# Designing a minibinder for a Bradyrhizobium terminase small subunit

The target is the terminase small subunit from Bradyrhizobium, or possibly one domain of it.

Target sequence: MKPPGKTNLDRMLRTAYAEMERIQITQDALVAEGLLKKADPGQLRRRDDYAGMVRLIEVITSDQVMLDRIKAGAARERIAPAGAADDIEAEPKDEAAAE

Starting binder sequence: EDLLRILQDEGDDDLIFLFLAAKKGYDLNSPAFKFFKKYVEVMESSFDSDDERKEYYAKMRVKLKILRRYFKSKGAPKEALDFIDYLKNDYFSN

In silico complex, binder last:
Amino acid sequence: MKPPGKTNLDRMLRTAYAEMERIQITQDALVAEGLLKKADPGQLRRRDDYAGMVRLIEVITSDQVMLDRIKAGAARERIAPAGAADDIEAEPKDEAAAE
Amino acid sequence: EDLLRILQDEGDDDLIFLFLAAKKGYDLNSPAFKFFKKYVEVMESSFDSDDERKEYYAKMRVKLKILRRYFKSKGAPKEALDFIDYLKNDYFSN
């Protein structure tokens, strides 16, 4: 199944950052309430994965050559959808009943 | 206590923070309320539009209605029920 929906790098960054923070805050609250003795290692690994996504997106958005390559790649793959070069497009929703 | 364990196992962070905030009642200086405020700020930071915020607030109000019923059935003090009403009618108003 192709990934659905439409997004862009700014929205992806905000989402990854918020998930990283949400996990941390939840673990901190559970430890403070005594429900956990320490943060769950699995949740912290998920937090670290989102942190890595934040760092990756920041590298991409600070590098115009990389942004240009992403835009060029998107143009070769399909009819150019609405959006800027920093957008990462999913297939439009109306094609072939979800593609 | 038993509900909190279930909520923790199901991973419903919204309900976890609402429960913890209501358990401390109206103590704005409590660690539970400080975590609640920060959690909501983080969730709001992910929204792209006011429609997303309104949708989230509506879901929180539904969860508060359920939580109020639970707290009342357990004999919670009036102050806790009043705080749940404050969150539902004021904090998460449109």
């Amino acid at each position: 199944m192709k990934p659905p929906g439409k997004t862009n790098l700014d929205r992806m960054l905000r989402t990854a950052y918020a998930e990283m923070e949400r996990i941390q805050i939840t673990q901190d609250a559970l430890v403070a309430e005594g429900l956990l003795k320490k943060a769950d290692p699995g949740q912290l690994r998920r937090r670290d994965d989102y942190a890595g996504m934040v760092r990756l997106i920041e590298v991409i958005t600070s590098d115009q050559v990389m942004l240009d390559r992403i835009k060029a790649g998107a143009a070769r793959e399909r009819i150019a959808p609405a959006g800027a070069a920093d957008d990462i497009e999913a297939e439009p929703k109306d094609e072939a009943a979800a593609e | 206590e038993d509900l909190l364990r279930i909520l923790q196992d199901e991973g419903d962070d919204d309900l976890i923070f609402l429960f913890l905030a209501a358990k401390k009642g109206y103590d704005l200086n409590s660690p539970a309320f400080k975590f609640f405020k920060k959690y909501v700020e983080v969730m709001e930071s992910s929204f792209d539009s006011d429609d997303e915020r309104k949708e989230y607030y509506a879901k929180m109000r539904v969860k508060l209605k359920i939580l109020r019923r639970y707290f009342k059935s357990k004999g919670a003090p009036k102050e806790a029920l009043d705080f749940i009403d404050y969150l539902k009618n004021d904090y998460f108003s449109n």

All structures and binding effects here are model predictions, and experiments might show something different.

## Trial 1: Lys24Glu and Phe35Val

Two substitutions are made in the binder. Lys24, in helix 2, grazes target Glu33, while Phe35, in helix 3, rests against target Asp28, Ala29 and Ala32. The variant comes out level in the prediction with the parent sequence (the best design so far), which is retained.

Glu24 puts a like charge near target Glu33, and Val35 only brushes target Ile25. Meanwhile, binder Lys23 gains a salt bridge to target Glu33, and binder Ser46 a backbone hydrogen bond to target Arg14. These gains may offset the repulsion and the lost packing.

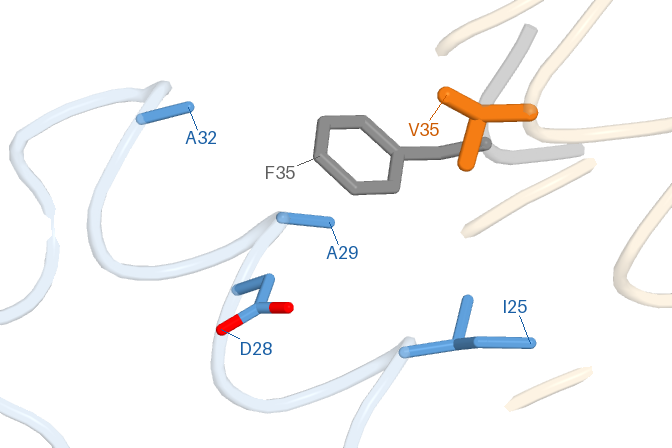
Phe35Val with target Ile25, Asp28, Ala29 and Ala32, showing the old side chain in gray, the new one in orange and the target residues in blue. Dashes in these pictures mark polar contacts in a single prediction; the description keeps to bonds found in a majority of the models.

## Trial 2: Phe35Asn and Asp48Asn

Asparagine replaces both Phe35, which covers target Asp28, Ala29 and Ala32, and the loop residue Asp48, which forms salt bridges with target Arg11 and Arg14. The pair comes out behind in the prediction and is dropped.

No reliable binding arrangement emerges, so the new contacts are unknown. Trading a nonpolar ring for a small polar group while also removing a charge may cost too much, but the two effects cannot be separated.

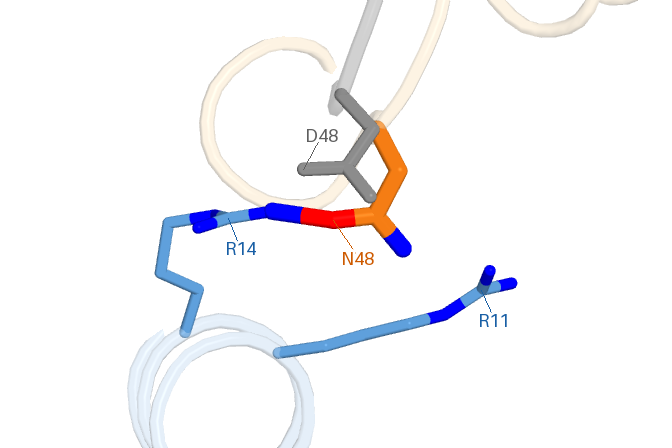
Asp48Asn with target Arg11 and Arg14.

## Trial 3: Lys24Phe

Binder Lys24, in marginal contact with target Glu33, becomes phenylalanine. The prediction puts this variant behind the parent sequence.

The binder's placement on the target becomes uncertain. A rigid ring with no polar group is plausibly a poor neighbor for a carboxylate, which needs water or a hydrogen-bonding partner.

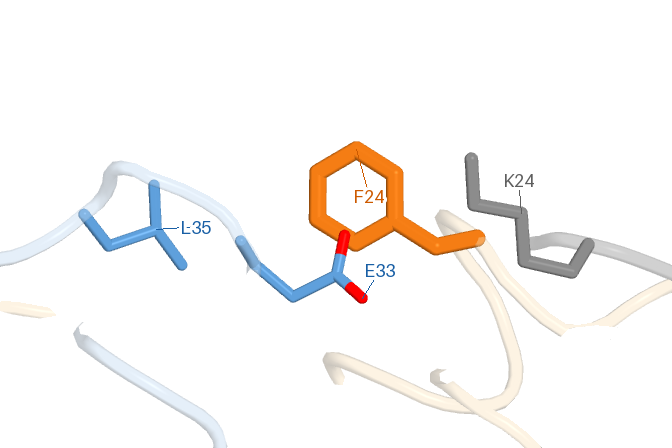
Lys24Phe with target Glu33 and Leu35.

## Trial 4: Lys38Tyr

Lys38, in binder helix 3, lightly contacts target Ile25. With tyrosine in its place, the design comes out behind in the prediction, and lysine stays.

The modelled complex is too uncertain to assign contacts. A flexible lysine can lay its carbon chain beside an isoleucine while keeping its charge in water, and a stiff ring may not fit the same space.

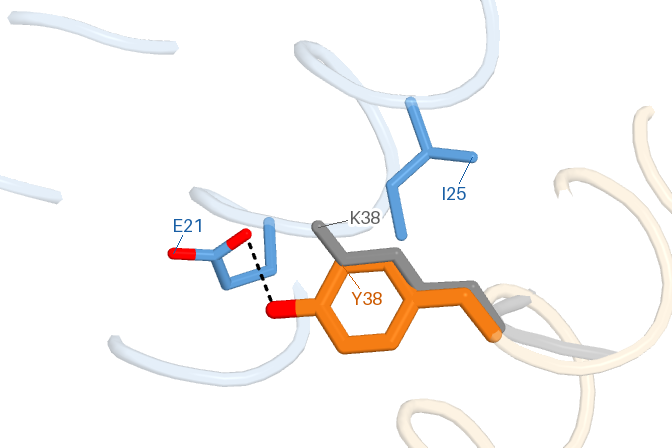
Lys38Tyr with target Glu21 and Ile25.

## Trial 5: Phe47Tyr

This substitution adds a hydroxyl to Phe47, a binder loop residue that just reaches target Arg14. Neither version leads in the prediction, so the parent sequence stands.

Tyr47 has the same faint contact with target Arg14. The position appears too peripheral for the hydroxyl to find a useful partner.

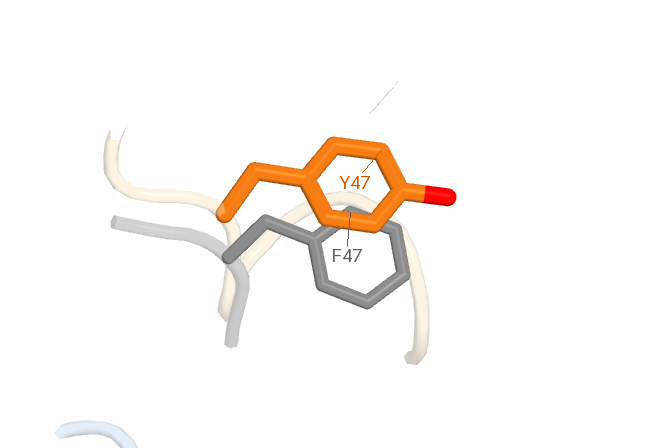
Phe47Tyr, with no target residue close enough to be drawn.

## Trial 6: Arg5Lys

Arg5, in binder helix 1, has no persistent contact with the target and is exchanged for lysine. The variant draws level in the prediction and is not carried forward.

Lys5 makes no lasting contact either. Keeping the same charge at a position outside the interface probably changes little that the target encounters.

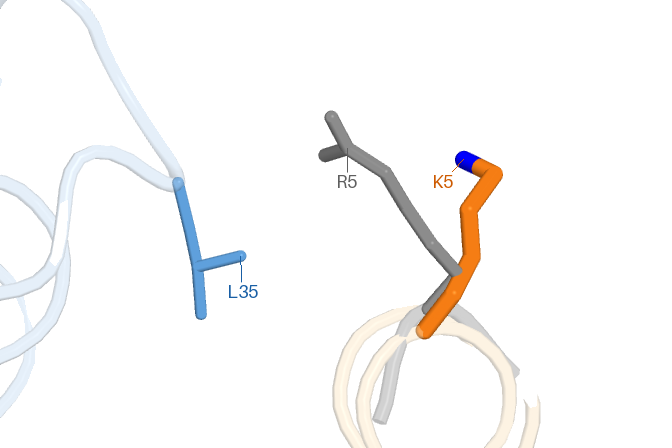
Arg5Lys with target Leu35.

## Trial 7: Lys24Tyr

Tyrosine now replaces binder Lys24 at the edge of target Glu33. In the prediction, the variant falls behind the parent sequence.

As with phenylalanine, the binder has no dependable placement. Tyrosine's hydroxyl could in principle hydrogen bond to a glutamate, but it does not rescue the design, which suggests that the bulky ring itself is the difficulty.

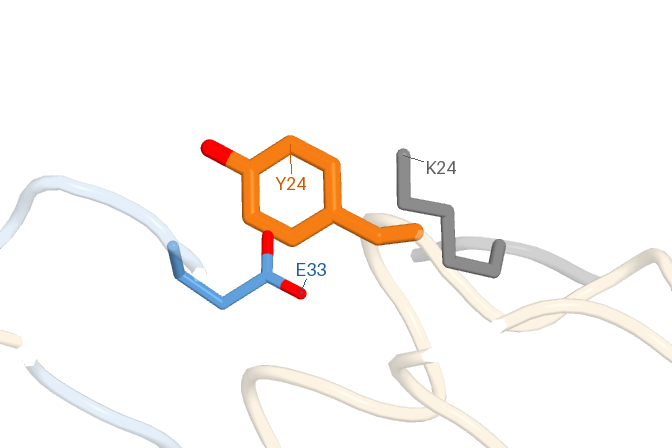
Lys24Tyr with target Glu33.

## Trial 8: Ser46Phe

Ser46, at the end of binder helix 3, makes slight contact with target Ala18 and is changed to phenylalanine. The result comes out behind in the prediction and is set aside.

The model cannot settle how the two proteins meet. Serine facing alanine suggests a close approach, and a phenyl ring may simply need more room than is available.

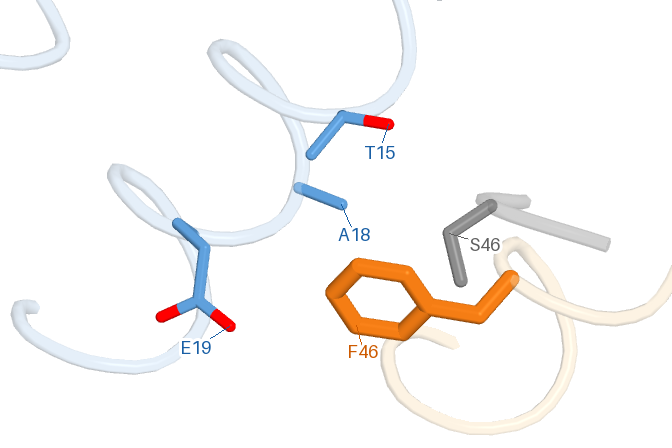
Ser46Phe with target Thr15, Ala18 and Glu19.

## Trial 9: Ser46Phe and Phe47Gln

Here Ser46Phe is combined with Phe47Gln. The original binder residues skim target Ala18 and Arg14, respectively. The prediction places the combination behind the parent sequence.

Once more, the complex is poorly defined. Ser46Phe is unfavorable alone, and removing the neighboring ring does not restore the design. The effect of Gln47 by itself remains unknown.

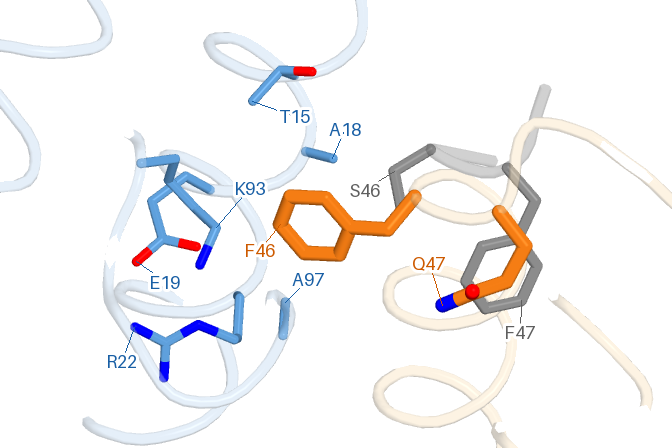
Ser46Phe and Phe47Gln with target residues including Thr15, Ala18, Glu19 and Arg22.

## Trial 10: Gln8Trp and Phe17Tyr

Gln8, in binder helix 1, lies against target Leu30, and Phe17, in helix 2, against target Ile25, Thr26 and Ala29. Changing them to tryptophan and tyrosine leaves the design behind in the prediction, so neither is kept.

No trustworthy contacts can be read from the model. Both substitutions add bulk where the proteins already meet, and Tyr17 brings a hydroxyl to a largely nonpolar patch. Either could be responsible.

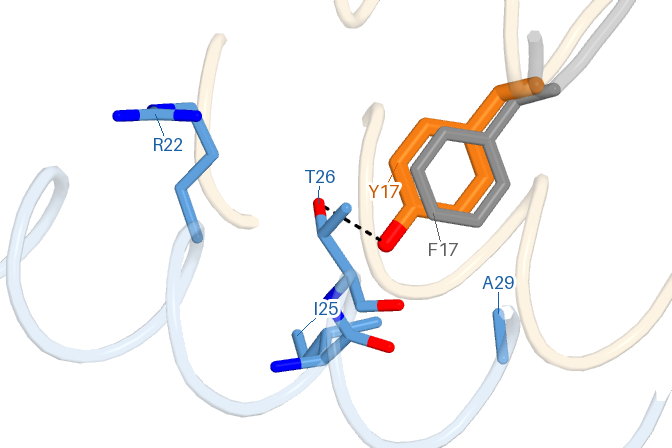
Phe17Tyr with target Arg22, Ile25, Thr26 and Ala29.

## Trial 11: Glu52Asp

Glu52, in binder helix 4, forms a salt bridge with target Arg11. Aspartate keeps the charge on a shorter side chain. The two designs come out even in the prediction, and the parent sequence is unchanged.

Asp52 no longer holds a steady contact with the target. The salt bridge therefore seems dispensable, perhaps because binder Asp48 also pairs with target Arg11.

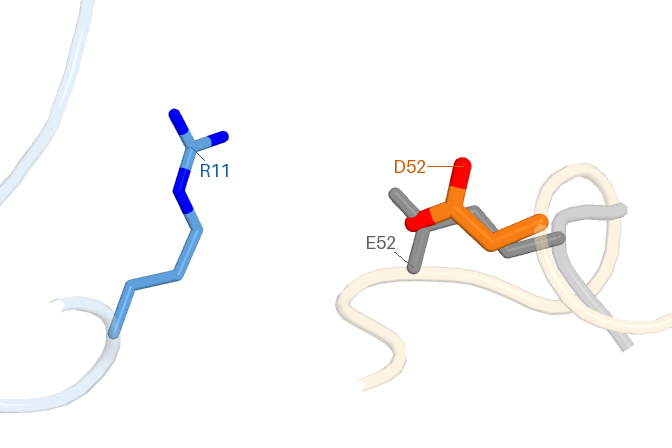
Glu52Asp with target Arg11.

## Trial 12: Leu7Ala

Leu7, in binder helix 1, makes no sustained contact with the target and is trimmed to alanine. This variant comes out ahead in the prediction and becomes the parent sequence.

Ala7 also stays clear of the target, so direct contacts do not explain the gain. Alanine favors helices, and its smaller size might let the binder's helices settle differently, but that is conjecture.

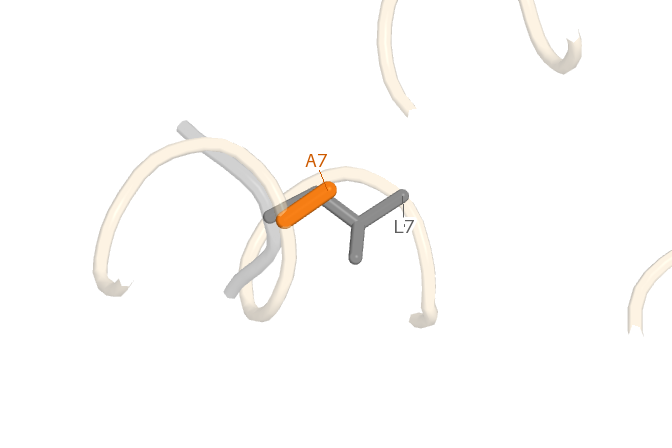
Leu7Ala, with the old binder laid onto the new pose and no target residue close enough to be drawn.

## Trial 13: Lys24Phe with Ala7 present

In the new parent sequence, binder Lys24 forms a salt bridge with target Glu33. Phenylalanine is tried here again, and the variant comes out far behind in the prediction.

The binder is left without a well-defined position. The setback may be larger than in trial 3 because an ill-suited ring now displaces an established polar interaction, where before there was only a glancing contact.

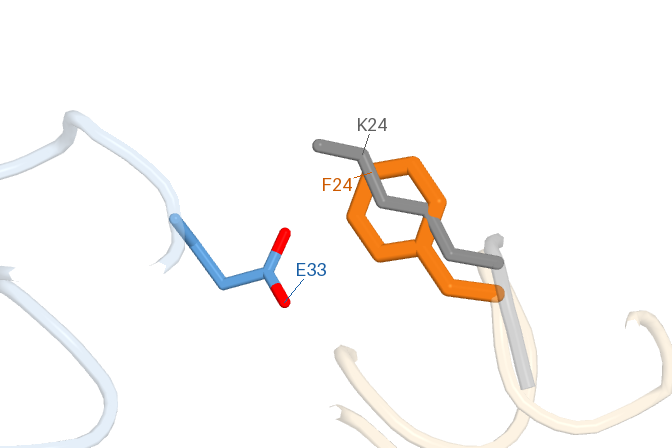
Lys24Phe with target Glu33.

## Trial 14: Phe35Leu and Ser45Asn

Both substitutions fall in binder helix 3. Phe35 lies across target Asp28, Ala29 and Ala32, and Ser45 grazes target Arg14 and Ala18. Together they come out behind in the prediction and are discarded.

Leu35 only skims target Ile25 and Ala29, and Asn45 retains just a faint contact with target Arg14, although binder Gln8 settles against target Leu30. Losing the ring's broad coverage may contribute. However, the Val35 variant in trial 1 holds level with different accompanying changes, so leucine cannot be blamed alone.

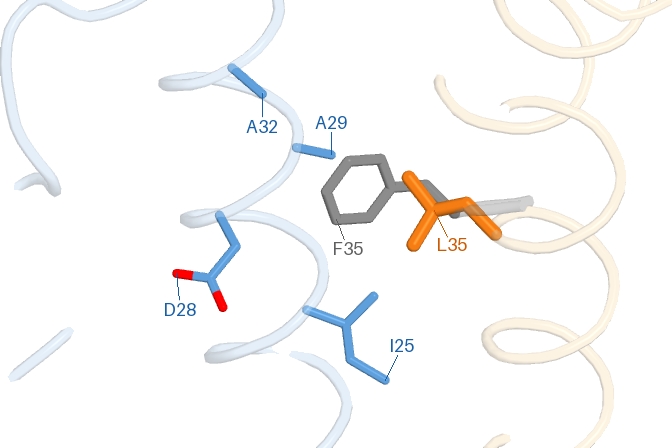
Phe35Leu with target Ile25, Asp28, Ala29 and Ala32.

## Trial 15: Leu3Phe and Lys24His

Binder Leu3, which has no regular target contact, becomes phenylalanine, and Lys24, the salt-bridge partner of target Glu33, becomes histidine. The prediction shows a tie, and the parent sequence is retained.

Phe3 remains outside the interface. His24 rests against target Glu33 and hydrogen bonds to it, while binder Lys23 takes up a salt bridge to the same residue. A small polar ring thus seems acceptable where larger, more hydrophobic ones are not.

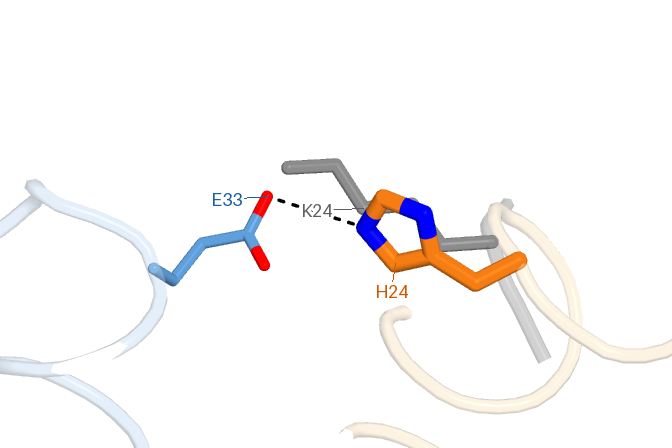
Lys24His with target Glu33.

## Trial 16: Leu4Ile and Gln8Met

In binder helix 1, Leu4 sits against target Leu35, and Gln8 now only brushes target Leu30 and Leu35. With isoleucine and methionine at these positions, the design moves ahead in the prediction. Both substitutions enter the parent sequence.

Ile4 keeps the contact with target Leu35, and Met8 nestles among target Leu30, Leu35 and Leu36. The salt bridge from binder Glu52 to target Arg11 is lost. A flexible, nonpolar methionine plausibly suits this leucine cluster better than a polar amide or a bulky tryptophan, though its contribution is not isolated from that of Ile4.

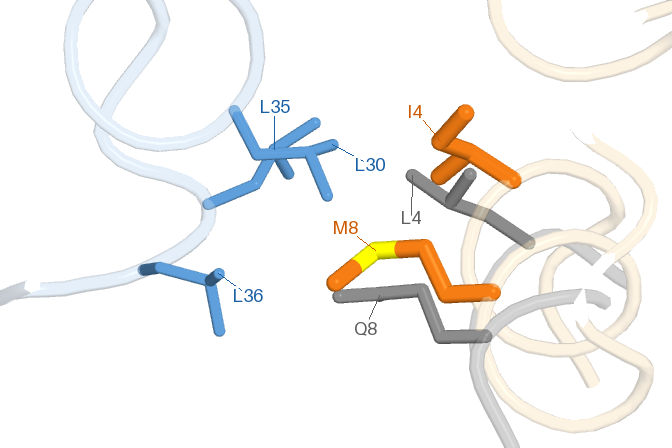
Gln8Met and Leu4Ile with target Leu30, Leu35 and Leu36.

## Trial 17: Asp48Tyr and Lys54Leu

Binder Asp48, which forms salt bridges with target Arg11 and Arg14, becomes tyrosine. Lys54, in helix 4 and without steady target contact, becomes leucine. The variant comes out neither ahead nor behind in the prediction and is not adopted.

Tyr48 lies against both target arginines and hydrogen bonds to the backbone of Arg11, while Leu54 stays out of the interface. Arginine offers a flat face and a carbon chain as well as a charge, so these contacts may compensate for the salt bridges.

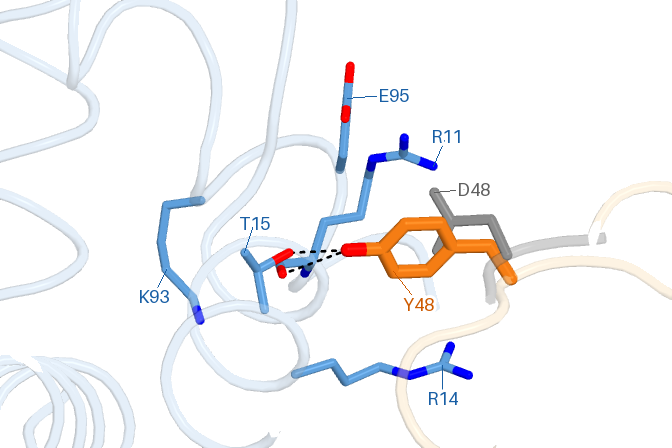
Asp48Tyr with target residues including Arg11, Arg14 and Thr15.

## Trial 18: Phe17Ile and Leu20Ile

Two residues in binder helix 2 become isoleucine: Phe17, which contacts target Ile25, Thr26 and Ala29, and Leu20, which contacts target Glu33. The prediction puts the pair ahead, and it is carried forward as the parent sequence.

Ile17 only grazes target Ile25 and Ala29, but Ile20 fits against target Ala29, Leu30, Glu33 and Leu35, and binder Ile16 now meets target Thr26 and Leu30. Binder Asp14 takes over the salt bridge to target Arg22 from Asp13, which also loses its hydrogen bond to target Thr26. Binder Met8 loses its hold on target Leu35.

These shifts suggest that helix 2 reseats itself with a better nonpolar fit, perhaps helped by reduced bulk at position 17. Neither substitution can be credited separately.

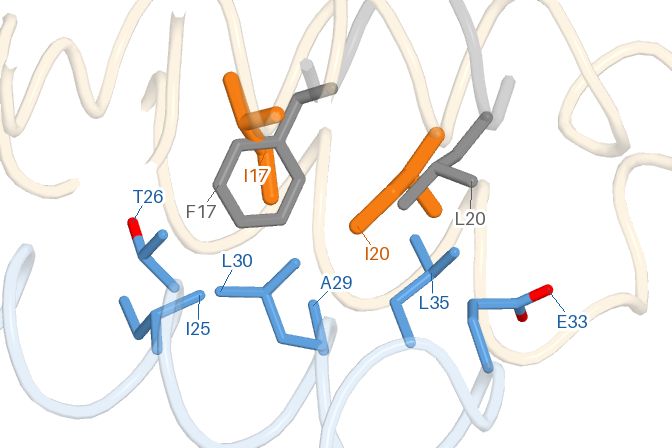
Leu20Ile and Phe17Ile with target Ile25, Thr26, Ala29, Leu30, Glu33 and Leu35.

## Trial 19: Lys24Arg and Phe35Tyr

Binder Lys24, paired with target Glu33, becomes arginine. Phe35, which now spans target Ile25, Asp28, Ala29 and Ala32, becomes tyrosine. The design comes out level in the prediction, leaving the parent sequence in place.

Arg24 keeps the salt bridge and also leans against target Glu33, while Tyr35 covers the same residues as phenylalanine. Preserving both the charge and the ring probably explains why so little changes.

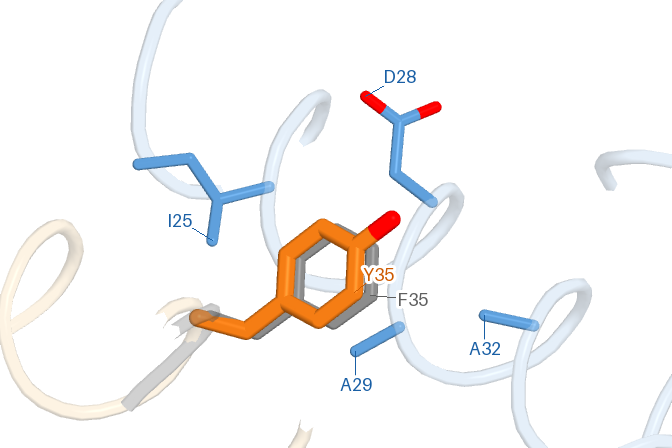
Phe35Tyr with target Ile25, Asp28, Ala29 and Ala32, the old binder laid onto the new pose.

## What this target wants from a binder

The best design is that of trial 18, carrying Leu4Ile, Leu7Ala, Gln8Met, Phe17Ile and Leu20Ile. It comes out far ahead of the starting design in the prediction, and its interface is modelled with confidence.

Final binder sequence: EDLIRIAMDEGDDDLIILFIAAKKGYDLNSPAFKFFKKYVEVMESSFDSDDERKEYYAKMRVKLKILRRYFKSKGAPKEALDFIDYLKNDYFSN

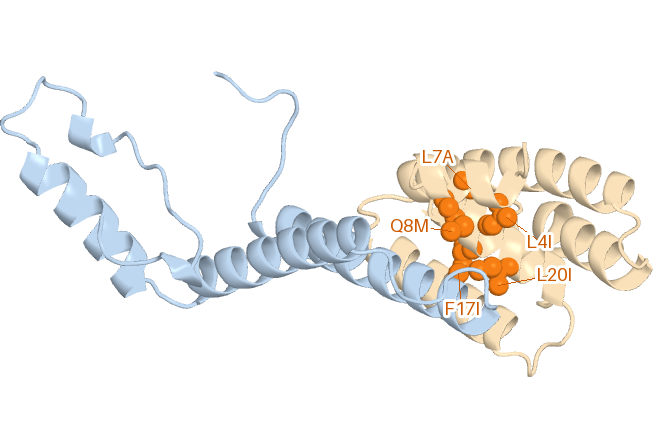
The final complex, with the target in pale blue, the binder in pale orange and the side chains that differ from the start as orange spheres.

The predictions favor nonpolar, nonaromatic side chains against the patch formed by target Thr26, Ala29, Leu30, Leu35 and Leu36. Binder Met8, Ile16 and Ile20 cover this surface. Isoleucine at positions 4 and 17 and alanine at 7 belong to the favored design too, although none is a prominent contact in the final model.

Along binder helix 3, phenylalanine or tyrosine at position 35 best covers target Ile25, Asp28, Ala29 and Ala32. Binder Lys38 and Tyr39 meet target Ile25, Tyr39 and Met43 flank target Arg22, and Val42 sits against target Ala18 and Glu21. Positions 39, 42 and 43 are never varied, so their preferences are untested.

Polar contacts border this packing. Binder Asp14 pairs with target Arg22, Asp48 with target Arg11 and Arg14, and Lys24 with target Glu33. Binder Glu52 again pairs with target Arg11 in the final model, and Ser46 makes a backbone hydrogen bond to target Arg14. Individual salt bridges appear replaceable: variants with Asp52, Tyr48, or glutamate or histidine at position 24 all hold level.

The predictions argue most clearly against phenylalanine or tyrosine at binder position 24, tyrosine at 38 and phenylalanine at 46. They also disfavor Trp8 with Tyr17, Asn35 with Asn48, and Leu35 with Asn45, though only as pairs. Overall, they favor a close aliphatic fit to the target's leucine patch, a ring at position 35, and small or flexible polar residues at positions 24, 38 and 46.